# Reshaping a minibinder against a LuxR family regulator

Let us begin with the surface that the binder covered. It was a patch of helices and loops where leucine and isoleucine side chains lay beside exposed backbone, with arginines around the rim. It belonged to our target, a two-component LuxR family transcriptional regulator from Sphingomonadaceae.

The target sequence: MTETRSIAVVAERHIFYNAGLAAMLRREVGFAKVIRVHDYGSLAKILSTEFSVDFLALDFDLPGSSGLATIRELHEKQPAMRMAVFSDRTDLREVLSIISAGAHGFIPKQIGNGAELLKALQTVEEDGIFVPAELLERQRPQGDENEDEETINLEALSGLTDREQQVIRLLLAGHTNKVIARELGISPSTVKVHVHAAFRTLGVHSRLAALAALRVTRRTGTEA

The starting minibinder, 82 residues long: MSNEEILKALEKRLIEELKKAAESGNVDELKEFLAMVRKLLEEALEKGESDEYLRRIGRTMVYGHQVIAGFMSIEEVEKELS

Computed backbone of the complex, before any changes:
Amino acid sequence: MTETRSIAVVAERHIFYNAGLAAMLRREVGFAKVIRVHDYGSLAKILSTEFSVDFLALDFDLPGSSGLATIRELHEKQPAMRMAVFSDRTDLREVLSIISAGAHGFIPKQIGNGAELLKALQTVEEDGIFVPAELLERQRPQGDENEDEETINLEALSGLTDREQQVIRLLLAGHTNKVIARELGISPSTVKVHVHAAFRTLGVHSRLAALAALRVTRRTGTEA
Amino acid sequence: MSNEEILKALEKRLIEELKKAAESGNVDELKEFLAMVRKLLEEALEKGESDEYLRRIGRTMVYGHQVIAGFMSIEEVEKELS
Repeated sequence: MTETRSIAVVAERHIFYNAGLAAMLRREVGFAKVIRVHDYGSLAKILSTEFSVDFLALDFDLPGSSGLATIRELHEKQPAMRMAVFSDRTDLREVLSIISAGAHGFIPKQIGNGAELLKALQTVEEDGIFVPAELLERQRPQGDENEDEETINLEALSGLTDREQQVIRLLLAGHTNKVIARELGISPSTVKVHVHAAFRTLGVHSRLAALAALRVTRRTGTEA
Repeated sequence: MSNEEILKALEKRLIEELKKAAESGNVDELKEFLAMVRKLLEEALEKGESDEYLRRIGRTMVYGHQVIAGFMSIEEVEKELS
């Protein structure tokens, strides 16, 4: 089987941030090649030379770009390319405008830690849409959760098929669905199916929750 | 139709489409629905609709894609939309 090349571009003016994003895309997300550019002219040249670019990490304020107009043009010309837009902006309307223009992610440059940044990049790479949760959360009173009776136990783990267990272990170890697919010799679409089924069985809503759930062994009761 | 009625209909349809996709293993119809939601969000932004209206449409679109990618469950979406 011919290995499919996967190419990402980082278009970011700041050398250190650009290098850090490129390293994460290469090493953690698993792109085979990552091209770094620092302005729109260089980005446009890369895209016009018919490189098959699968992922773009784009600074909203990239020198030579025109904000939303640039995002719309890139999406129209490269509809299969996933685009994560980075910005200092936190305004709901600006973020939603960026997403509606065709971006698949809005990532604040002040994002607080590498795990959250990796999650955001993985979300965009895997056909999700990333927006900081606090921008979309409803305004609600605290203390709305009464979660104490949720049972996480060995029975939940035994409810997973062997394949689902393999997938969930690799996912919790920080591998992307693409890497998991390669390790297990199955398609990324098949990995997604197993992940969805495993999360349902575990009663969890995120990778971090799944990790936490697997470390807790209590409440031997049966779940209905 | 009032804005609240539209929002509730979108949120209800999201749950229906998510469940159908989970049962069938096919996300094509769900993705078509989410593409329609993206267009509605674009229209709402152009019309200057309220932040809450925009937030709820944005939530519908984002949560649908998060389930497809495996970062949210249908149960989590139901909890966040309720």

Every structure and outcome you will meet here was computed, and none was measured in an experiment. Each step made one or more replacements in the best design so far, which I will call the reference. Replacements always belong to the binder, and the partners they touch belong to the target.

## Step 1: K31R, G48Q, R55Y and S82W

On binder helix 3, R55 lay against target L92 and L136 and hydrogen-bonded to the L135 backbone. The backbone of S82 bonded to target R138, G48 grazed R93, and K31 had no steady partner.

Predicted affinity after these replacements turned out far lower. Y55 kept only L136, W82 let go of R138, and binder R59 lost its bond to the L136 backbone. R31 and Q48 made only glancing contact. The lost hydrogen bonds probably mattered, though we cannot blame any single replacement.

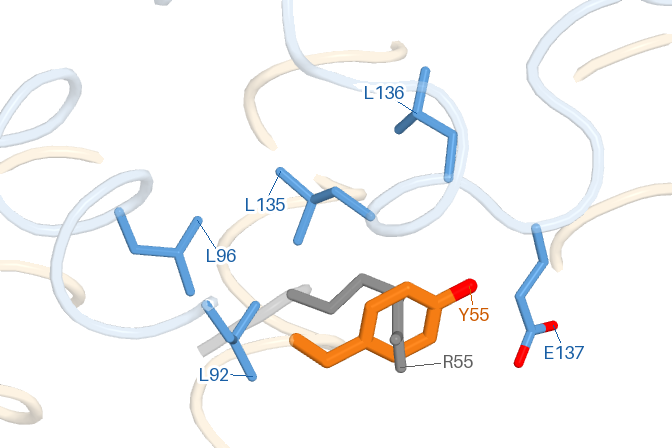
R55Y, with the old side chain in gray, the new one in orange, and target L92, L96, L135, L136 and E137 in blue. Here and below, any dashes link polar atoms that lie close in one sampled model; the text counts only contacts that most of the models share.

## Step 2: M61Y

M61, on helix 3, rested against target I99. The M61Y variant looked like a better binder than the reference in the prediction, and took its place. The tyrosine kept I99 and also reached I129, so its broad ring plausibly covered more of this hydrophobic patch.

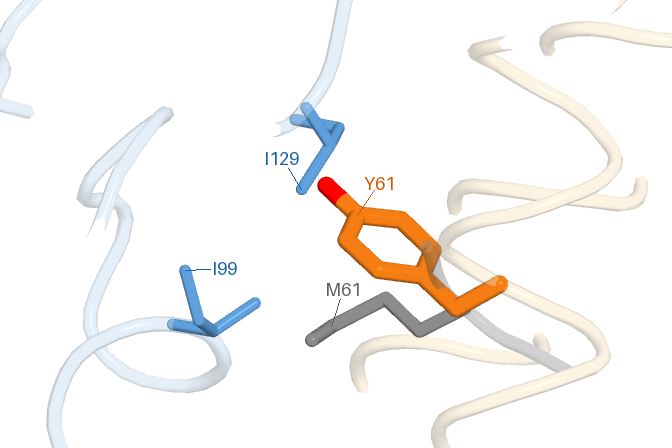
M61Y beside target I99 and I129.

## Step 3: L45Y

On helix 2, L45 touched target R93, L96 and S97. In terms of predicted binding, L45Y was neither a gain nor a loss, and the reference stood. The tyrosine exchanged L96 for target L68, while binder E46 gained a salt bridge to R72 and binder R55 took over the L136 backbone from R59. These trades may have cancelled out.

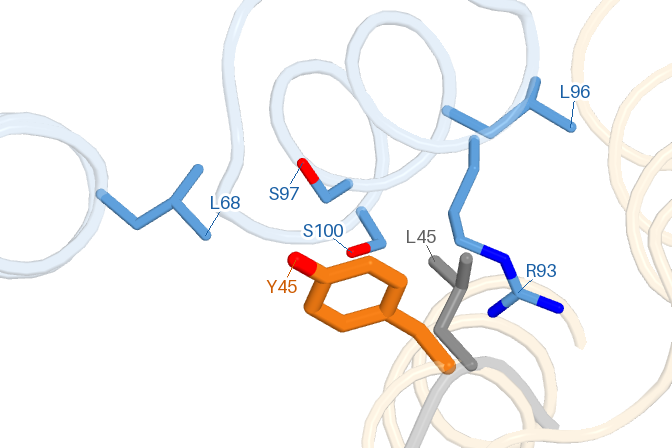
L45Y among target L68, R93, L96, S97 and S100.

## Step 4: R55P and E76D

Recall that R55 held target L92, L136 and the L135 backbone. E76, on helix 4, had no regular partner. The variant's computed affinity came out far behind the reference. P55 retained only L92, and D76 remained unengaged. Proline cannot donate a hydrogen bond and tends to disrupt helices, making it the likelier culprit.

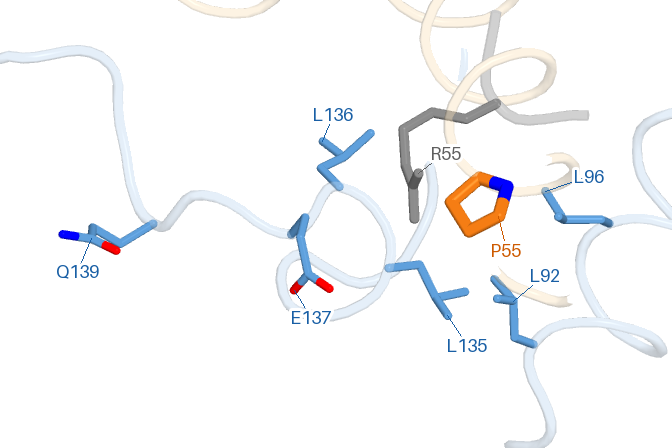
R55P near target L92, L96, L135 and L136.

## Step 5: E42W and L45I

On helix 2, E42 formed a salt bridge with target R72, and L45 touched R93, L96 and S97. Taken as a pair, the replacements appeared to favor binding in the model, and both were carried forward.

W42 lay against R72 and S100, while I45 kept L96 and S97. A tryptophan face can shelter an arginine side chain, which may have outweighed the salt bridge, but the two contributions were not separated.

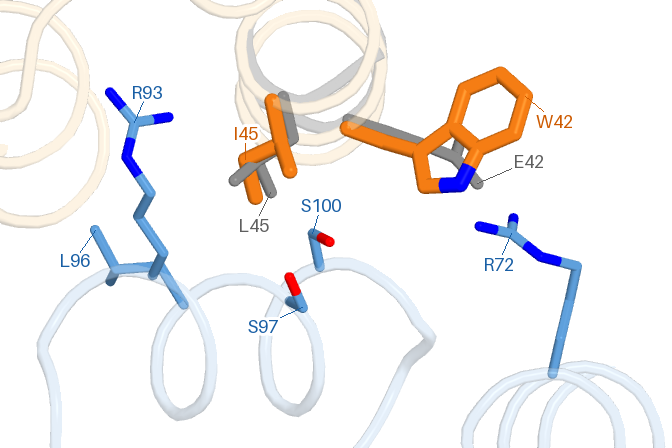
E42W and L45I with target R72, R93, L96, S97 and S100.

## Step 6: R38Y, D51Q, R55Q and E80L

R38, on helix 2, touched target S100 and G102 and bonded to the S100 backbone. D51 touched L92 and paired with R93, R55 held L92, L135 and L136, and E80 brushed R138.

This variant was predicted to bind much worse. Q51 lost the salt bridge, and binder W42, R59 and F71 each gave up contact. Yet Y38 and Q55 still made backbone hydrogen bonds, and L80 found target P141. This step alone could not locate the damage.

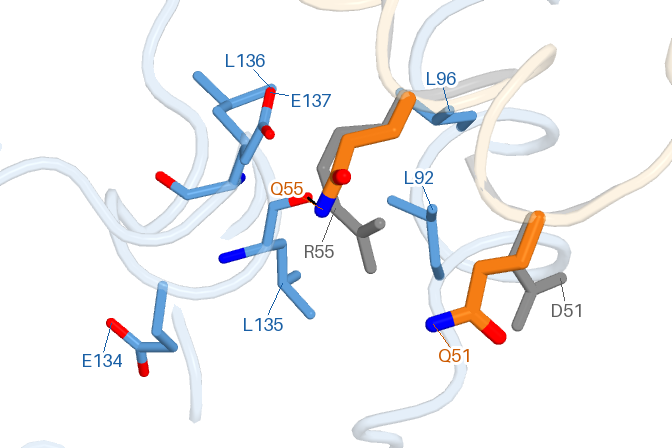
R55Q and D51Q near target L92, L135, L136 and E137, with the old binder laid onto the new pose.

## Step 7: R38Y

Here only R38, the partner of target S100 and G102, was replaced. Modelled affinity following R38Y turned out far lower, so this replacement could account for the previous result.

Y38 bonded to the backbones of both S100 and G102, but elsewhere binder W42 left R72, D51 left L92, and R59 lost its bond to L136. My reading is that the rigid ring satisfied its own partners at the expense of the wider fit.

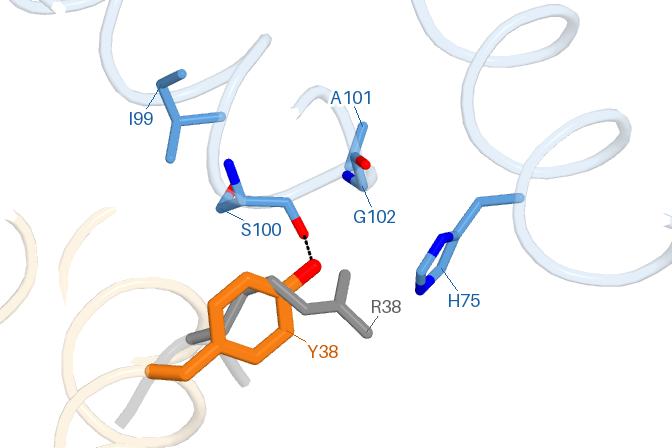
R38Y beside target H75, I99, S100, A101 and G102.

## Step 8: Q66N and S73T

Q66, on helix 3, hydrogen-bonded to the target I129 backbone, and loop residue S73 had no lasting contact. By the prediction, this variant probably bound about equally, and it was not kept. The shorter N66 preserved the bond and leaned on I129, while T73 skimmed H205. Either amide seemed able to serve at position 66.

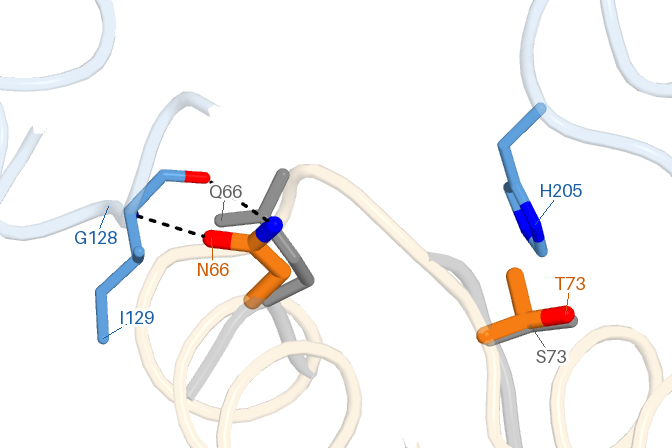
Q66N and S73T with target G128, I129 and H205, the old binder overlaid on the new pose.

## Step 9: L81E

L81, on helix 4, made no steady contact. For computed binding, L81E was neither an advance nor a setback, so the reference stayed. Binder Q66 settled against I129, but the glutamate only grazed target R138, probably too loosely for the opposite charges to help.

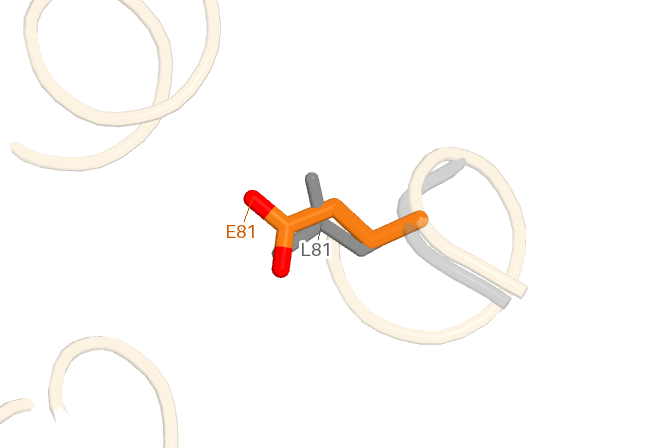
L81E, with the old binder laid onto the new pose and no target residue close enough to draw.

## Step 10: G48S and A69E

Loop residue G48 brushed target R93, and A69, on helix 3, lightly touched E126, D127 and G128. Set against the reference, the variant's predicted affinity came out far behind.

S48 still only brushed R93, but E69 pressed against D127, and binder F71 lost E126. Repulsion between the new carboxylate and this acidic stretch is the natural inference, although A69E was not tested alone.

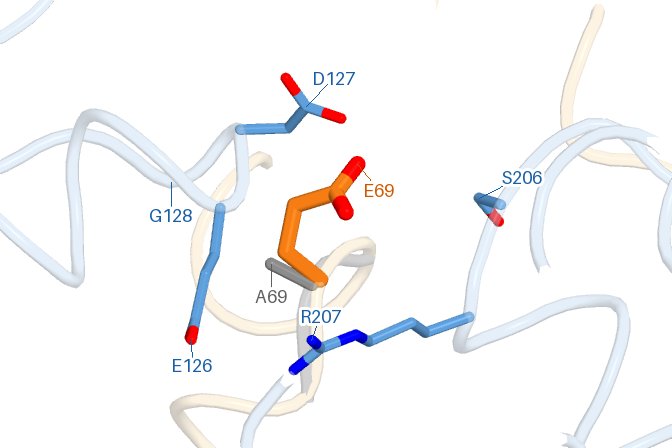
A69E near target E126, D127, G128, S206 and R207, the old binder overlaid on the new pose.

## Step 11: A9M, Q66N, S73T and E78K

Of these positions, only Q66 had a steady partner, the target I129 backbone. Taken together, the replacements appeared to favor predicted binding, and the variant became the reference.

N66 again bonded to I129 and rested against it, while M9 on helix 1, T73, and K78 on helix 4 had no firm contacts. Since Q66N with S73T had been neutral, A9M or E78K presumably contributed, perhaps in combination with them. The contacts do not explain how.

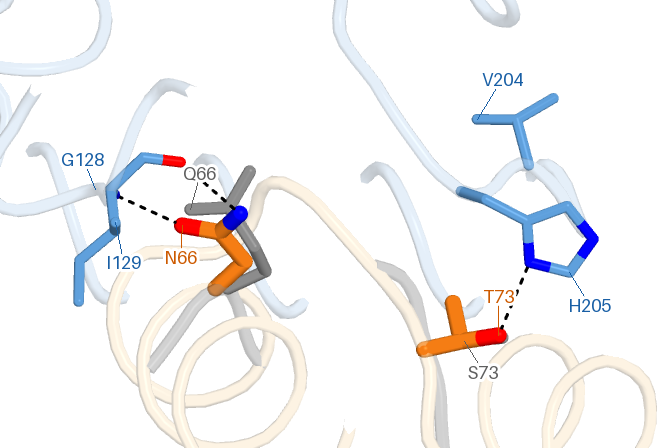
Q66N and S73T with target G128, I129, V204 and H205, the old binder laid onto the new pose.

## Step 12: G58A and E75M

G58, on helix 3, just reached target L96 and L136, while E75, on helix 4, had no stable partner. The variant probably bound worse, according to the model.

A58 met L96, and the binder shifted. Its T73 and I74 reached target K192 and F199, while its F71 left T123, E126 and G128. An added methyl may have wedged the surfaces apart, but E75M could also have driven the move.

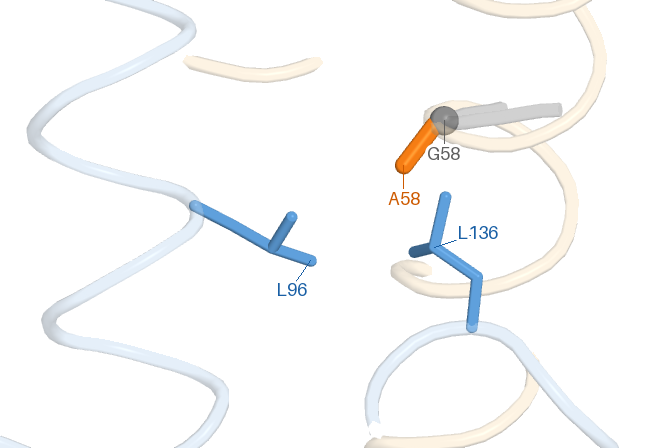
G58A facing target L96 and L136, the old binder overlaid on the new pose.

## Step 13: I45L, R59F, N66Q and K79R

I45 touched target L96 and S97, R59 bonded to the L136 and E137 backbones, N66 held I129, and K79 grazed R138 and R140. Expected affinity after these replacements turned out lower.

L45 and Q66 restored starting residues with familiar contacts. F59 lay on L135 and L136 without hydrogen bonds, and R79 brought positive charge near R140. The binder moved, and its R55 lost L135 and L136. Lost backbone bonds and repulsion were both plausible causes.

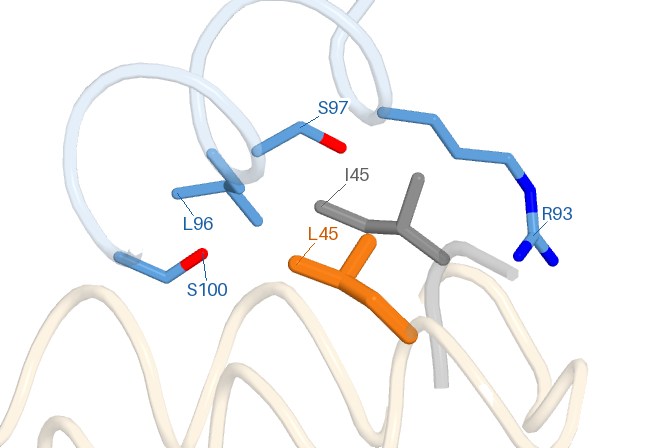
I45L beside target R93, L96, S97 and S100.

## Step 14: K79Q

K79, on helix 4, only skirted target R138 and R140. In the model, the K79Q variant looked like neither a better nor a worse binder, and lysine stayed. Q79 still skirted R138, suggesting that this position was too peripheral for removing its charge to matter.

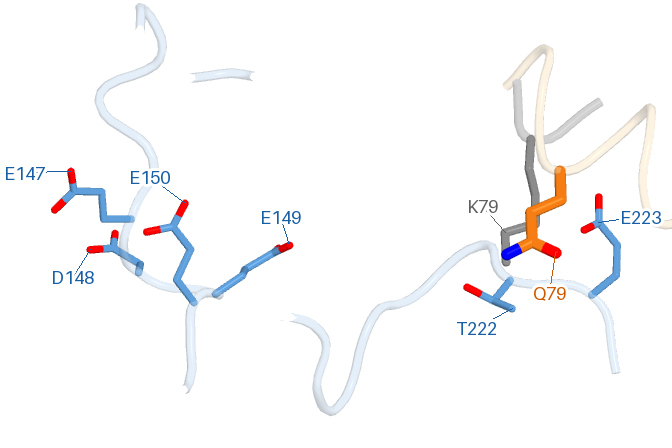
K79Q with target E147, D148, E149, E150, T222 and E223.

## Step 15: R59E and A69L

On helix 3, R59 held the target L136 and E137 backbones, and A69 now rested on D127. In terms of predicted binding, this pair was a large step backward.

E59 touched L136 but could not donate arginine's hydrogen bonds. L69 met G128, and its backbone bonded to R207. The binder shifted, with its R38 reaching target H75, its V62 trading I129 for V131, and its N66 losing the I129 bond. Either the charge reversal or the added bulk could have unseated the helix.

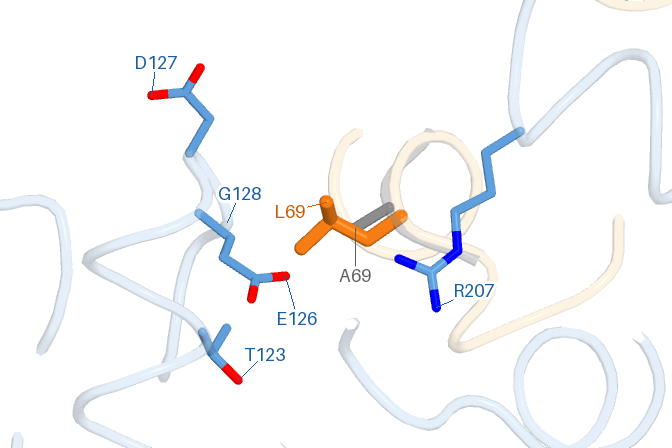
A69L near target T123, E126, D127, G128 and R207, the old binder laid onto the new pose.

## Step 16: L54I, E75M, E80K and S82R

L54, on helix 3, touched target R93. E80 formed a salt bridge with R140, the S82 backbone bonded to R138, and E75 was unengaged. The variant's computed affinity came out behind the reference.

I54 reached L92, R93 and L96, but M75, K80 and R82 held nothing steadily. As the binder moved, its I74 gained F199, while I45 lost S97, A69 lost D127 and F71 lost T123. Placing positive residues near target arginines may have hurt, and the move partly echoed step 12, which also contained E75M.

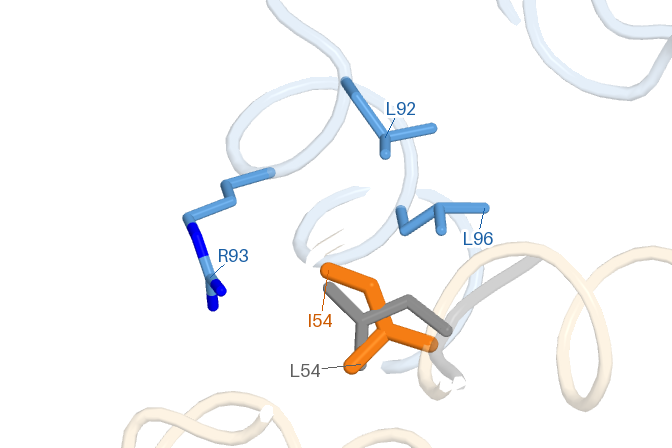
L54I against target L92, R93 and L96, the old binder overlaid on the new pose.

## Step 17: L54I and E76M

L54, the neighbor of target R93, was now replaced along with the unengaged E76. Taken as a pair, these replacements appeared neutral for modelled binding, and neither was kept.

I54 again added L92 and L96, and M76 found no partner. The binder shifted, loosening its I45 from S97 and its R59 from L136, which perhaps offset the gain. That suggests the previous loss involved the other replacements.

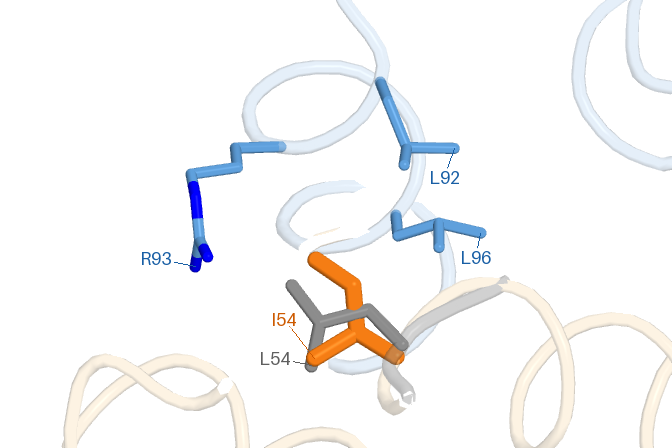
L54I with target L92, R93 and L96, the old binder laid onto the new pose.

## Step 18: E80R

E80, on helix 4, paired with target R140. The E80R variant was predicted to bind about equally, and the reference stood. R80 formed a salt bridge with target E137 instead, while binder R59 came near the like-charged R138. This edge offered both charges, so one ion pair apparently substituted for another.

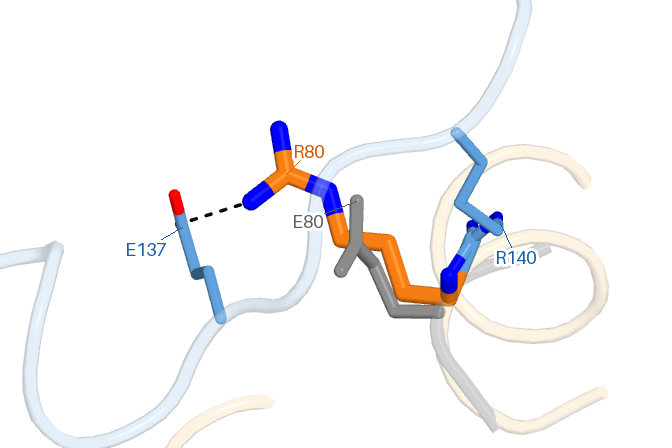
E80R with target E137 and R140.

## The final design: A9M, E42W, L45I, M61Y, Q66N, S73T and E78K

The best design was the one from step 11, which also carried the replacements from steps 2 and 5. It was predicted to bind far better than the start, and its interface was modelled with confidence.

Its sequence: MSNEEILKMLEKRLIEELKKAAESGNVDELKEFLAMVRKLLWEAIEKGESDEYLRRIGRTYVYGHNVIAGFMTIEEVKKELS

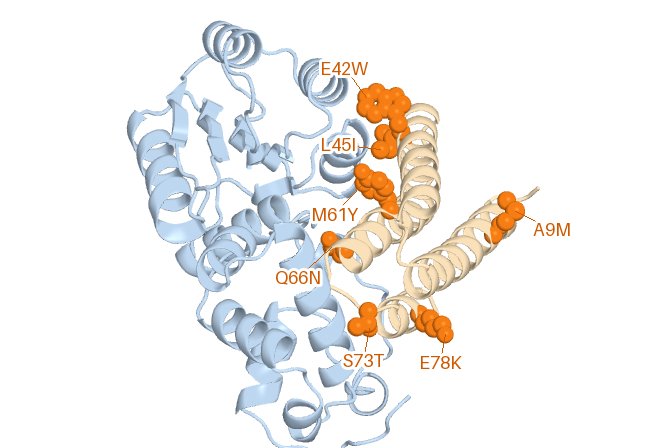
The whole final complex, with the target in pale blue, the binder in pale orange, and side chains that differ from the start as orange spheres.

So what did this target want from a binder? The predictions favored a hydrophobic face on helices 2 and 3. Binder L41 and I45 covered target L96, Y61 spanned I99 and I129, and V62 and H65 joined it around I129. Tyrosine at 61 was the one gain isolated to a single replacement, while tryptophan at 42, against target R72, helped in company with I45.

Around that face, the predictions favored hydrogen-bond donors aimed at exposed target backbone. These were arginine at 38 for S100, arginines at 55 and 59 for L135 through E137, and either amide at 66 for I129. Binder D51 paired with target R93, and F71 covered T123, E126 and G128. Helix 4 tolerated single changes of charge at 79, 80 and 81.

The clearest thing to avoid was tyrosine at 38. With less certainty, because these changes came in groups, the predictions also disfavored proline or tyrosine at 55, giving up arginine at 59, and enlarging G58 or A69, particularly with an acid at 69 facing target D127.